The target is a type II toxin-antitoxin system VapC family toxin from Gracilinema caldarium.

Target sequence: MIIVLDASAGIEIGLGRENSQRYRETLEKATKIITSDLYKAEVTNVLWKYVKEKLLNKDEALQRLQYCLNLIDEFIDIADNNYESLIESIR

Starting antibody Fv, numbered sequentially along each chain: VH: QVQLQQSGAELVKPGASVKLSCTPSGFTSRRVKIQWVKQRPEQGLEWIGRINISNGNTKYDPKFQGKATITADTSSNTAYLQLSSLTSEDTAVYYCASGDPLQIDGPGLDYWGQGTTVTVSS VL: DIEMTQSPSSLGVSVGEKVTMSCKSSQNLNYGGFDTAEVAWYQQKPGQSPKLLIYWALLRASGVPDRFTGTGSGTDFTLTISSVKAEDLAVYYCQQKQKDYLTFGAGTKLELK

Structure prediction before any mutation:
């Protein structure tokens, strides 16, 4: 099973929010976890905001960033159109 | 315990090919990426490329295109490095390495194999 | 292609001395809006495999003594050993990662005076 993980779900997991456990259980069933190349920028921006708001220190944010990135097996380049074609094939 | 076990030393002639192996054990993630690194005698580390064992996806340093071929066998959970058209410049220790099993897409390589010495001599 | 330039190539030290070594990239390596980069540092002793010391330019790997400190961002990265021990005599390598491509520096050799 191939799963598409977006940044909001990645952040939910990376910050250990309310749905984190449920999402992790779903991801364990995947043979491949993919996302767009925008995922890195989106999760980074959220974690940066948490540092600026003093909800995380810089070291904690880097550890959370690393965790979010490690959820993904493959980043798909949006400019290549492969991402939309793959999403349609999954439904 | 996480380990990377490499195949034994190789003594080969110029122009031949050699195939080295790296077998991870103790990893819980099926998304293990294996990096290959070359180190010539008294020289620094050179990244060759990497493979994701589960799907065979590879990336190479351009300088090793045509010299190195990285493959994997999912049934034996083993990564391979094949070196072709061997010359004296290929005499080196070849390491396999990987990140933390749960942090495989990070900048650091936490686990290193013991290295395989390849000696190319006439 | 990203180059990683280490300096000095070798450095003579006495036990207890503070040492600093440098790694400079050919491109800005900062990750997103963070003032940090995907940079790692390794220690390699003769006849041994490399050992990870620092990742994300700043974070110590598990079991690494606190005398080892990574700093830097952008193009300039530094490894500092606050008080050298005899066991710290080794070659030190920096390494960058960009889109799954890795580049090592040429190394800094730390030796006894």
């Amino acid at each position: 099973m191939i799963i598409v993980l977006d940044a909001s779900a990645g952040i939910e997991i990376g910050l250990g929010r309310e749905n984190s456990q449920r999402y992790r259980e779903t991801l364990e069933k995947a043979t491949k976890i993919i996302t767009s190349d925008l995922y890195k920028a989106e999760v980074t921006n959220v974690l940066w905001k948490y540092v600026k708001e003093k909800l995380l220190n810089k070291d904690e944010a880097l550890q959370r960033l690393q965790y979010c990135l490690n959820l993904i097996d493959e980043f798909i380049d949006i400019a290549d159109n492969n991402y939309e074609s793959l999403i349609e094939s999954i439904r | 315990q996480v380990q990377l076990q490499q195949s034994g030393a190789e003594l080969v002639k110029p122009g031949a090919s050699v195939k080295l192996s790296c077998t991870p054990s103790g990893f819980t993630s099926r998304r293990v990426k294996i990096q290959w690194v070359k180190q010539r005698p008294e020289q620094g580390l050179e990244w060759i490329g990497r493979i994701n064992i589960s799907n065979g996806n590879t990336k190479y340093d351009p300088k090793f295109q045509g010299k190195a071929t990285i493959t994997a066998d999912t049934s034996s959970n083993t990564a391979y490095l094949q070196l072709s058209s061997l010359t004296s410049e290929d005499t080196a220790v070849y390491y396999c390495a990987s990140g933390d099993p749960l942090q495989i897409d990070g900048p650091g390589l936490d686990y290193w194999g013991q290295g395989t010495t390849v000696t190319v001599s006439s | 292609d990203i180059e990683m330039t280490q300096s000095p190539s070798s450095l003579g030290v006495s036990v207890g001395e503070k040492v600093t070594m440098s790694c400079k990239s050919s491109q800005n390596l900062n990750y997103g809006g963070f003032d940090t980069a995907e940079v790692a540092w390794y220690q390699q002793k003769p006849g041994q495999s490399p050992k990870l010391l620092i990742y994300w330019a700043l974070l110590r790997a598990s079991g690494v003594p606190d005398r080892f400190t990574g700093t830097g961002s952008g193009t300039d990265f530094t490894l500092t050993i606050s008080s050298v021990k005899a066991e710290d005599l080794a070659v030190y390598y920096c390494q960058q990662k960009q889109k799954d491509y890795l580049t090592f520096g040429a190394g800094t050799k730390l030796e006894l005076k």

All structures and binding outcomes here are computed predictions, and none has been tested by experiment.

Round 1 introduces VH Gln103Tyr/Gly106Ser, and predicted binding is reduced. Neither original CDR-H3 residue has a steady contact with the target, and the variant cannot be placed reliably, so the contacts do not explain the loss. The starting design remains the parent sequence.

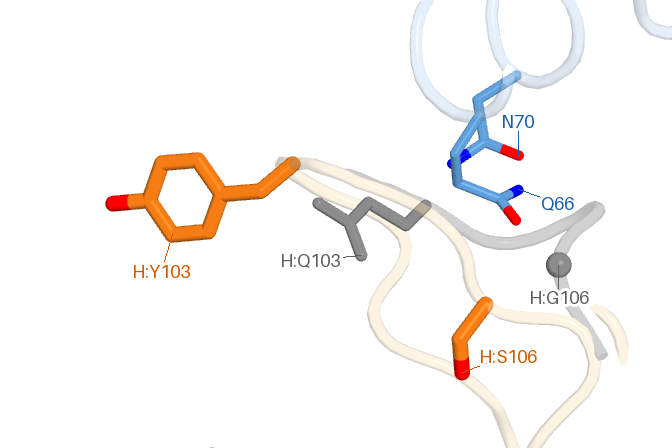
VH Gln103Tyr/Gly106Ser laid onto the parent's pose near target Gln66 and Asn70, with old side chains gray, new ones orange and target residues blue. In every panel, a dashed line is a polar contact in that particular model; the text goes by what most predictions agree on, which may be fewer bonds.

In round 2, VL Tyr31His/Phe34Tyr/Leu58Phe leaves predicted binding essentially unchanged. VL position 31 trades target Leu65 and Leu69 for Lys40. VL Phe34 lies against a largely hydrophobic patch of target Thr44, Leu47, Trp48, Ala61, Leu62 and Leu65; tyrosine keeps Thr44 and Trp48 and adds a hydrogen bond to Asn45. VL Phe58 now rests against target Lys58 and Leu62. Gains and losses appear to cancel, and the parent sequence stays.

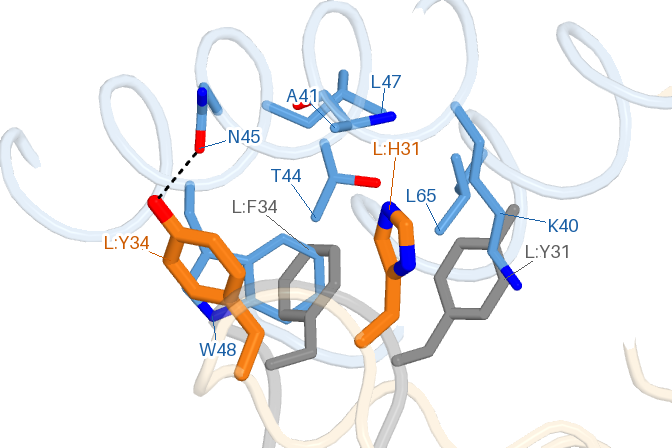
VL Tyr31His/Phe34Tyr with target Lys40, Thr44, Asn45, Trp48 and Leu65.

Round 3 pairs VH Ile104Ala with VL Gly33Thr and comes out behind in the prediction. VH Ile104 has no stable target contact, while VL Gly33 grazes target Thr44 and Trp48. A branched threonine might crowd this spot, but no dependable model of the complex confirms it.

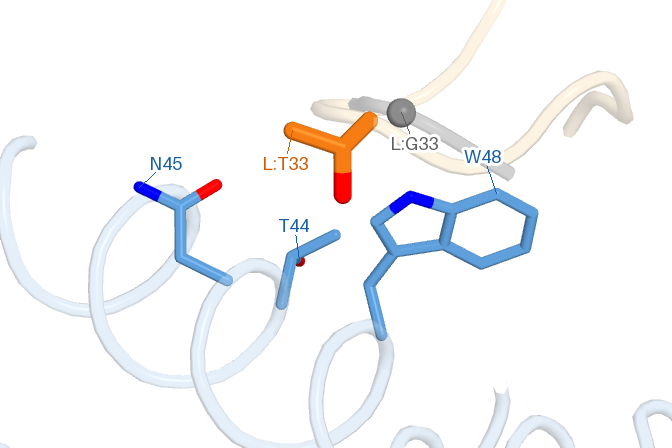
VL Gly33Thr beside target Thr44, Asn45 and Trp48.

With VH Arg31Tyr/Asp105Glu in round 4, predicted affinity is lower. VH Arg31 forms a salt bridge with target Asp73, whereas VH Asp105 has no steady partner. The variant's placement is uncertain, but losing the positive charge is a plausible cause.

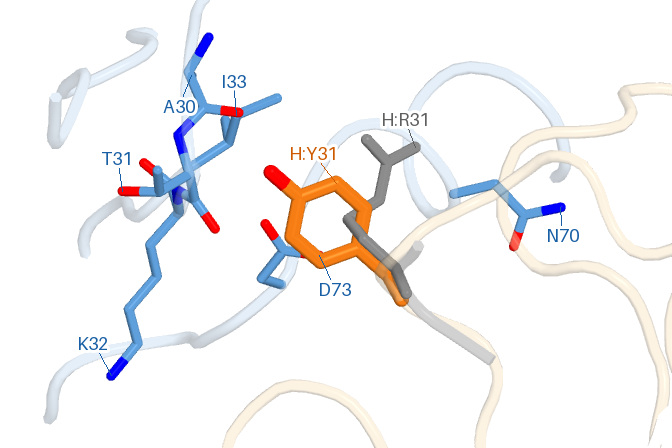
VH Arg31Tyr laid onto the parent's pose near target Ile33, Asn70 and Asp73.

Round 5 combines VH Lys33Thr with VL Leu58Lys, and the variant is predicted to bind more weakly. It removes a positive charge near target Asp73 and adds one where the leucine brushes target Lys58 and Leu62. Either could be electrostatically unfavorable, though there is no reliable pose to check.

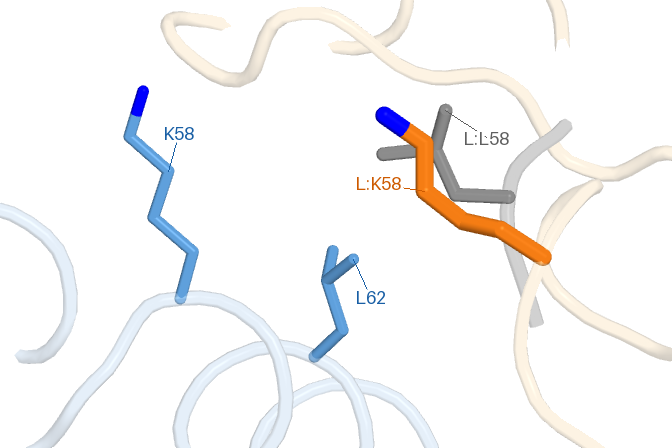
VL Leu58Lys beside target Lys58 and Leu62.

Round 6, VH Arg30Lys with VL Phe34Trp/Leu59Pro, reduces predicted binding. VH Arg30 only skims target Glu28, but VL Phe34 occupies the hydrophobic patch and VL Leu59 leans on target Asp59. Tryptophan may be too bulky, or proline may distort CDR-L2; the uncertain model cannot distinguish these explanations.

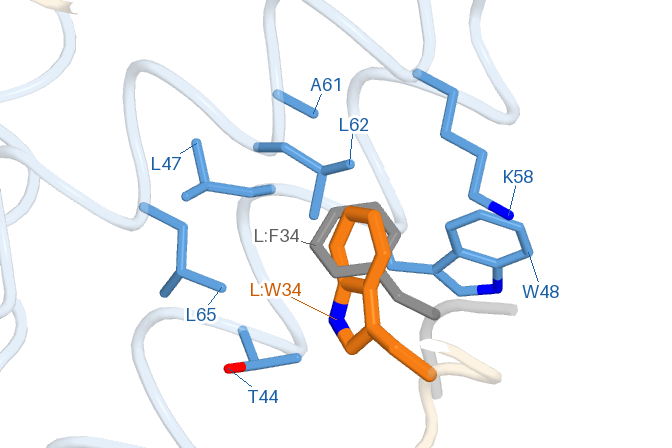
VL Phe34Trp with target Thr44, Leu47, Trp48, Leu62 and Leu65.

In round 7, VH Arg30Gln/Leu102Ser with VL Tyr31Phe comes out far behind in the prediction. Of the original residues, only VL Tyr31 makes substantial contact, with target Leu65 and Leu69, and phenylalanine preserves its ring. No trustworthy pose emerges, and the old contacts do not account for so large a drop.

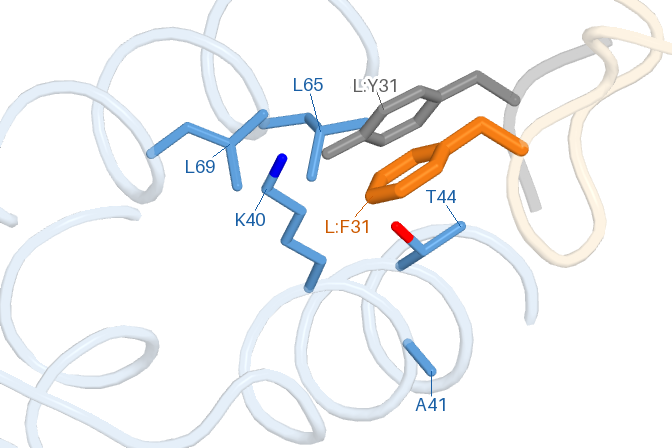
VL Tyr31Phe with target Lys40, Thr44, Leu65 and Leu69.

Round 8 tries VH Arg31Lys with VL Trp56Thr/Leu59Ile, and predicted affinity falls. VL Trp56 covers target Leu62, Leu65, Gln66 and Leu69 and hydrogen-bonds to Gln66. Threonine is probably too small to replace it, although the variant cannot be positioned with confidence and the two conservative substitutions may also contribute.

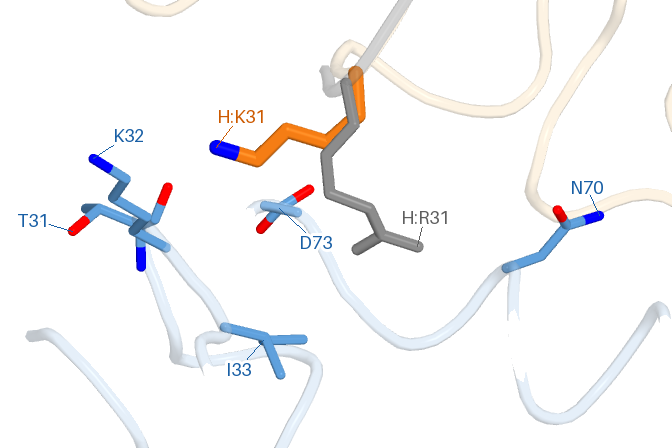
VH Arg31Lys laid onto the parent's pose near target Ile33, Asn70 and Asp73.

After VH Arg30Lys/Asp105Pro in round 9, predicted binding is about the same. Lysine, like arginine, makes only glancing contact with target Glu28. The proline settles against target Gln63 and VH Leu102 reaches target Glu28, but these added contacts bring no clear advantage. The parent sequence is still the starting design.

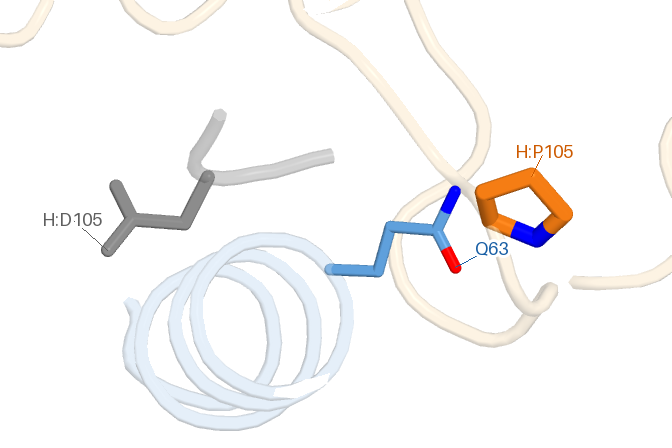
VH Asp105Pro beside target Gln63, with the old binder laid onto the new pose.

Round 10 joins VH Asp105Gly to VL Tyr31Trp/Phe34Asn, and predicted binding weakens. Both original VL aromatics lie against target leucines, and a small, polar asparagine seems poorly suited to that surface. The variant has no convincing pose, so the bulkier tryptophan and more flexible glycine remain possible causes too.

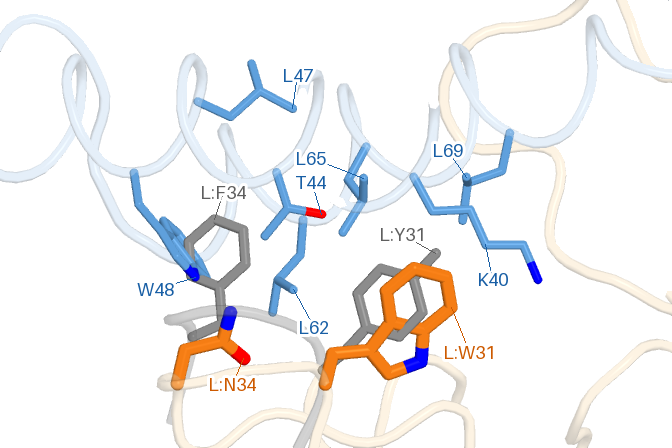
VL Tyr31Trp/Phe34Asn with target Leu47, Trp48, Leu62, Leu65 and Leu69.

Round 11 introduces VH Asn57Glu/Ile104Tyr/Asp105Pro, and the variant is predicted to bind far more tightly. Where isoleucine has no steady contact, VH Tyr104 lies against target Gln63, Arg64 and Tyr67 and hydrogen-bonds to the first two. Tyrosine suits such a mixed surface because it offers both a broad ring and a polar hydroxyl. VH Glu57 turns a marginal contact with target Lys32 into a salt bridge, despite the like charge of target Glu74 nearby. Elsewhere, VH Arg31 gains a salt bridge to target Glu28.

VH Pro105 only brushes target Gln63 and brings no clear gain in round 9, which suggests that the other substitutions matter more, though neither is tested alone. All three enter the parent sequence.

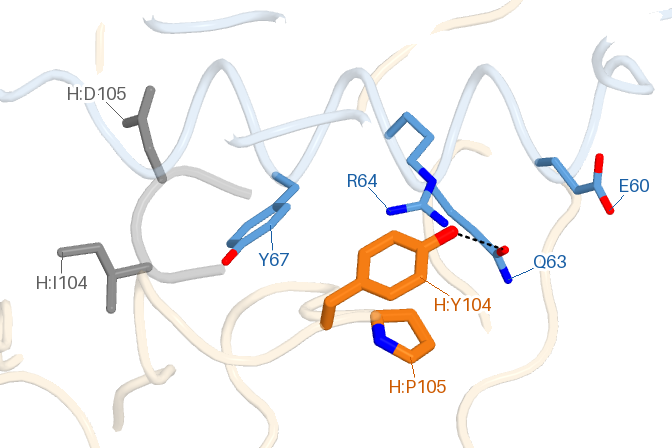
VH Ile104Tyr/Asp105Pro with target Glu60, Gln63, Arg64 and Tyr67, the old binder laid onto the new pose.

In round 12, VH Ser29Thr/Arg31Ala with VL Gly32Ser lowers predicted affinity. Alanine gives up the arginine's salt bridges to target Glu28 and Asp73, its packing against Ile33 and its hydrogen bond to the Leu71 backbone. VH position 29 also loses its hydrogen bond to target Glu28, while VL position 32 still only grazes target Thr44. These losses seem to outweigh a new salt bridge from VL Asp35 to target Lys58, and the variant is dropped.

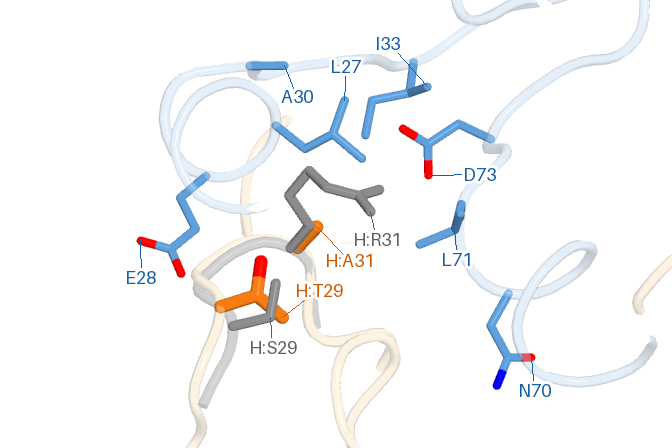
VH Ser29Thr/Arg31Ala with target Glu28, Ile33, Leu71 and Asp73.

Round 13 combines VH Arg30Lys with VL Gly32Leu, and predicted binding is improved. Leucine reaches target Lys40, whose long aliphatic stem can support nonpolar packing. Target Glu28, meanwhile, loses its hydrogen bonds with VH positions 29 and 30 and its salt bridge with VH Arg31. Since VH Lys30 hardly engages the target, the leucine is the likelier contributor, but this is an inference. Both substitutions are carried forward.

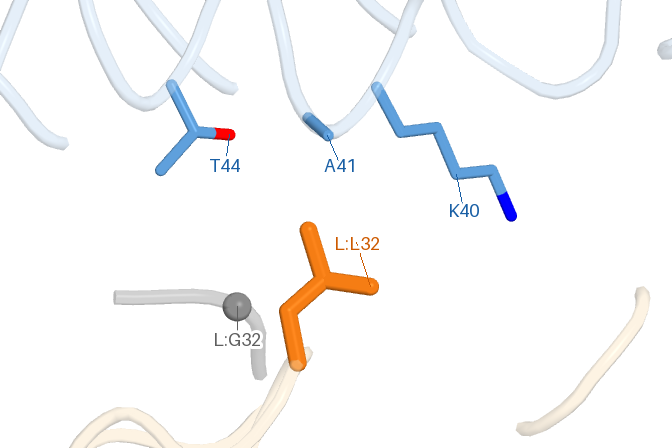
VL Gly32Leu beside target Lys40, Ala41 and Thr44.

Round 14, VH Thr28Ile/Lys33Arg with VL Phe34Leu, comes out ahead in the prediction. Where VH Lys33 simply rests against target Asp73, arginine forms a salt bridge with it and hydrogen-bonds to the backbone of target Asn70 and Ile72. A guanidinium group can serve several acceptors at once, which may explain the gain. VL Leu34 keeps the contacts with target Thr44 and Trp48 that phenylalanine makes in this parent, and VH position 28 stays at the fringe of target Arg24 and Glu28. The three join the parent sequence together.

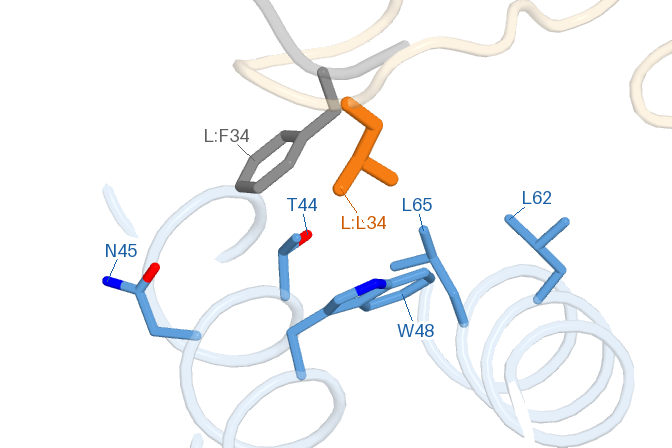
VL Phe34Leu with target Thr44, Asn45, Trp48, Leu62 and Leu65.

With VH Asn55Ser/Pro101Leu/Leu102Ser in round 15, predicted affinity is much lower. VH Leu102 lies against target Arg24 and Glu28, and its backbone hydrogen-bonds to Arg24 and Tyr67; serine retains only faint contacts. VH position 55 exchanges a hydrogen bond to the target Thr31 backbone for contact with Lys32. VH Leu101 reaches target Asn70, but removing proline may loosen the loop. VH Leu102Ser also appears in the large loss of round 7, which casts suspicion on it without isolating it.

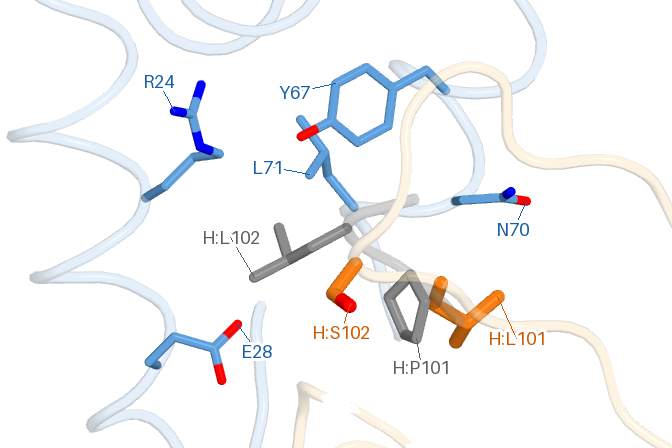
VH Pro101Leu/Leu102Ser with target Arg24, Glu28, Tyr67, Asn70 and Leu71.

The best design overall comes from round 14 and is predicted to bind far more tightly than the start, with a confidently modelled interface. It carries VH Thr28Ile/Arg30Lys/Lys33Arg/Asn57Glu/Ile104Tyr/Asp105Pro and VL Gly32Leu/Phe34Leu.

Final sequence: VH: QVQLQQSGAELVKPGASVKLSCTPSGFISKRVRIQWVKQRPEQGLEWIGRINISNGETKYDPKFQGKATITADTSSNTAYLQLSSLTSEDTAVYYCASGDPLQYPGPGLDYWGQGTTVTVSS VL: DIEMTQSPSSLGVSVGEKVTMSCKSSQNLNYLGLDTAEVAWYQQKPGQSPKLLIYWALLRASGVPDRFTGTGSGTDFTLTISSVKAEDLAVYYCQQKQKDYLTFGAGTKLELK

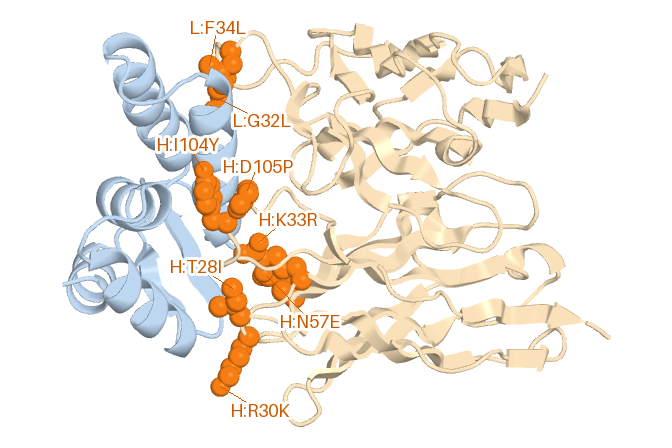
The final complex, with the target pale blue, the binder pale orange and side chains that differ from the start as orange spheres.

Against this target, the predictions favor a largely polar VH surface beside a hydrophobic VL surface. In VH, they favor arginines at 31 and 33 around target Asp73, an acidic residue at 57 facing target Lys32, and small hydrogen-bonding side chains at 29, 52, 54 and 55. In CDR-H3, they favor leucine at 102 against target Arg24 and Glu28, and tyrosine at 104 across target Gln63, Arg64 and Tyr67.

In VL, the favored residues are aromatic Tyr31 and Trp56 over the target's helical leucines, leucine at 32 against target Lys40, and leucine or phenylalanine at 34 against target Thr44 and Trp48, where tyrosine also seems tolerated.

The predictions disfavor variants that replace VH Arg31, put serine at VH 102, shrink VL Trp56, place lysine at VL 58, or put tryptophan or asparagine at VL 34. Because every substitution is tested alongside others, each of these preferences remains an inference.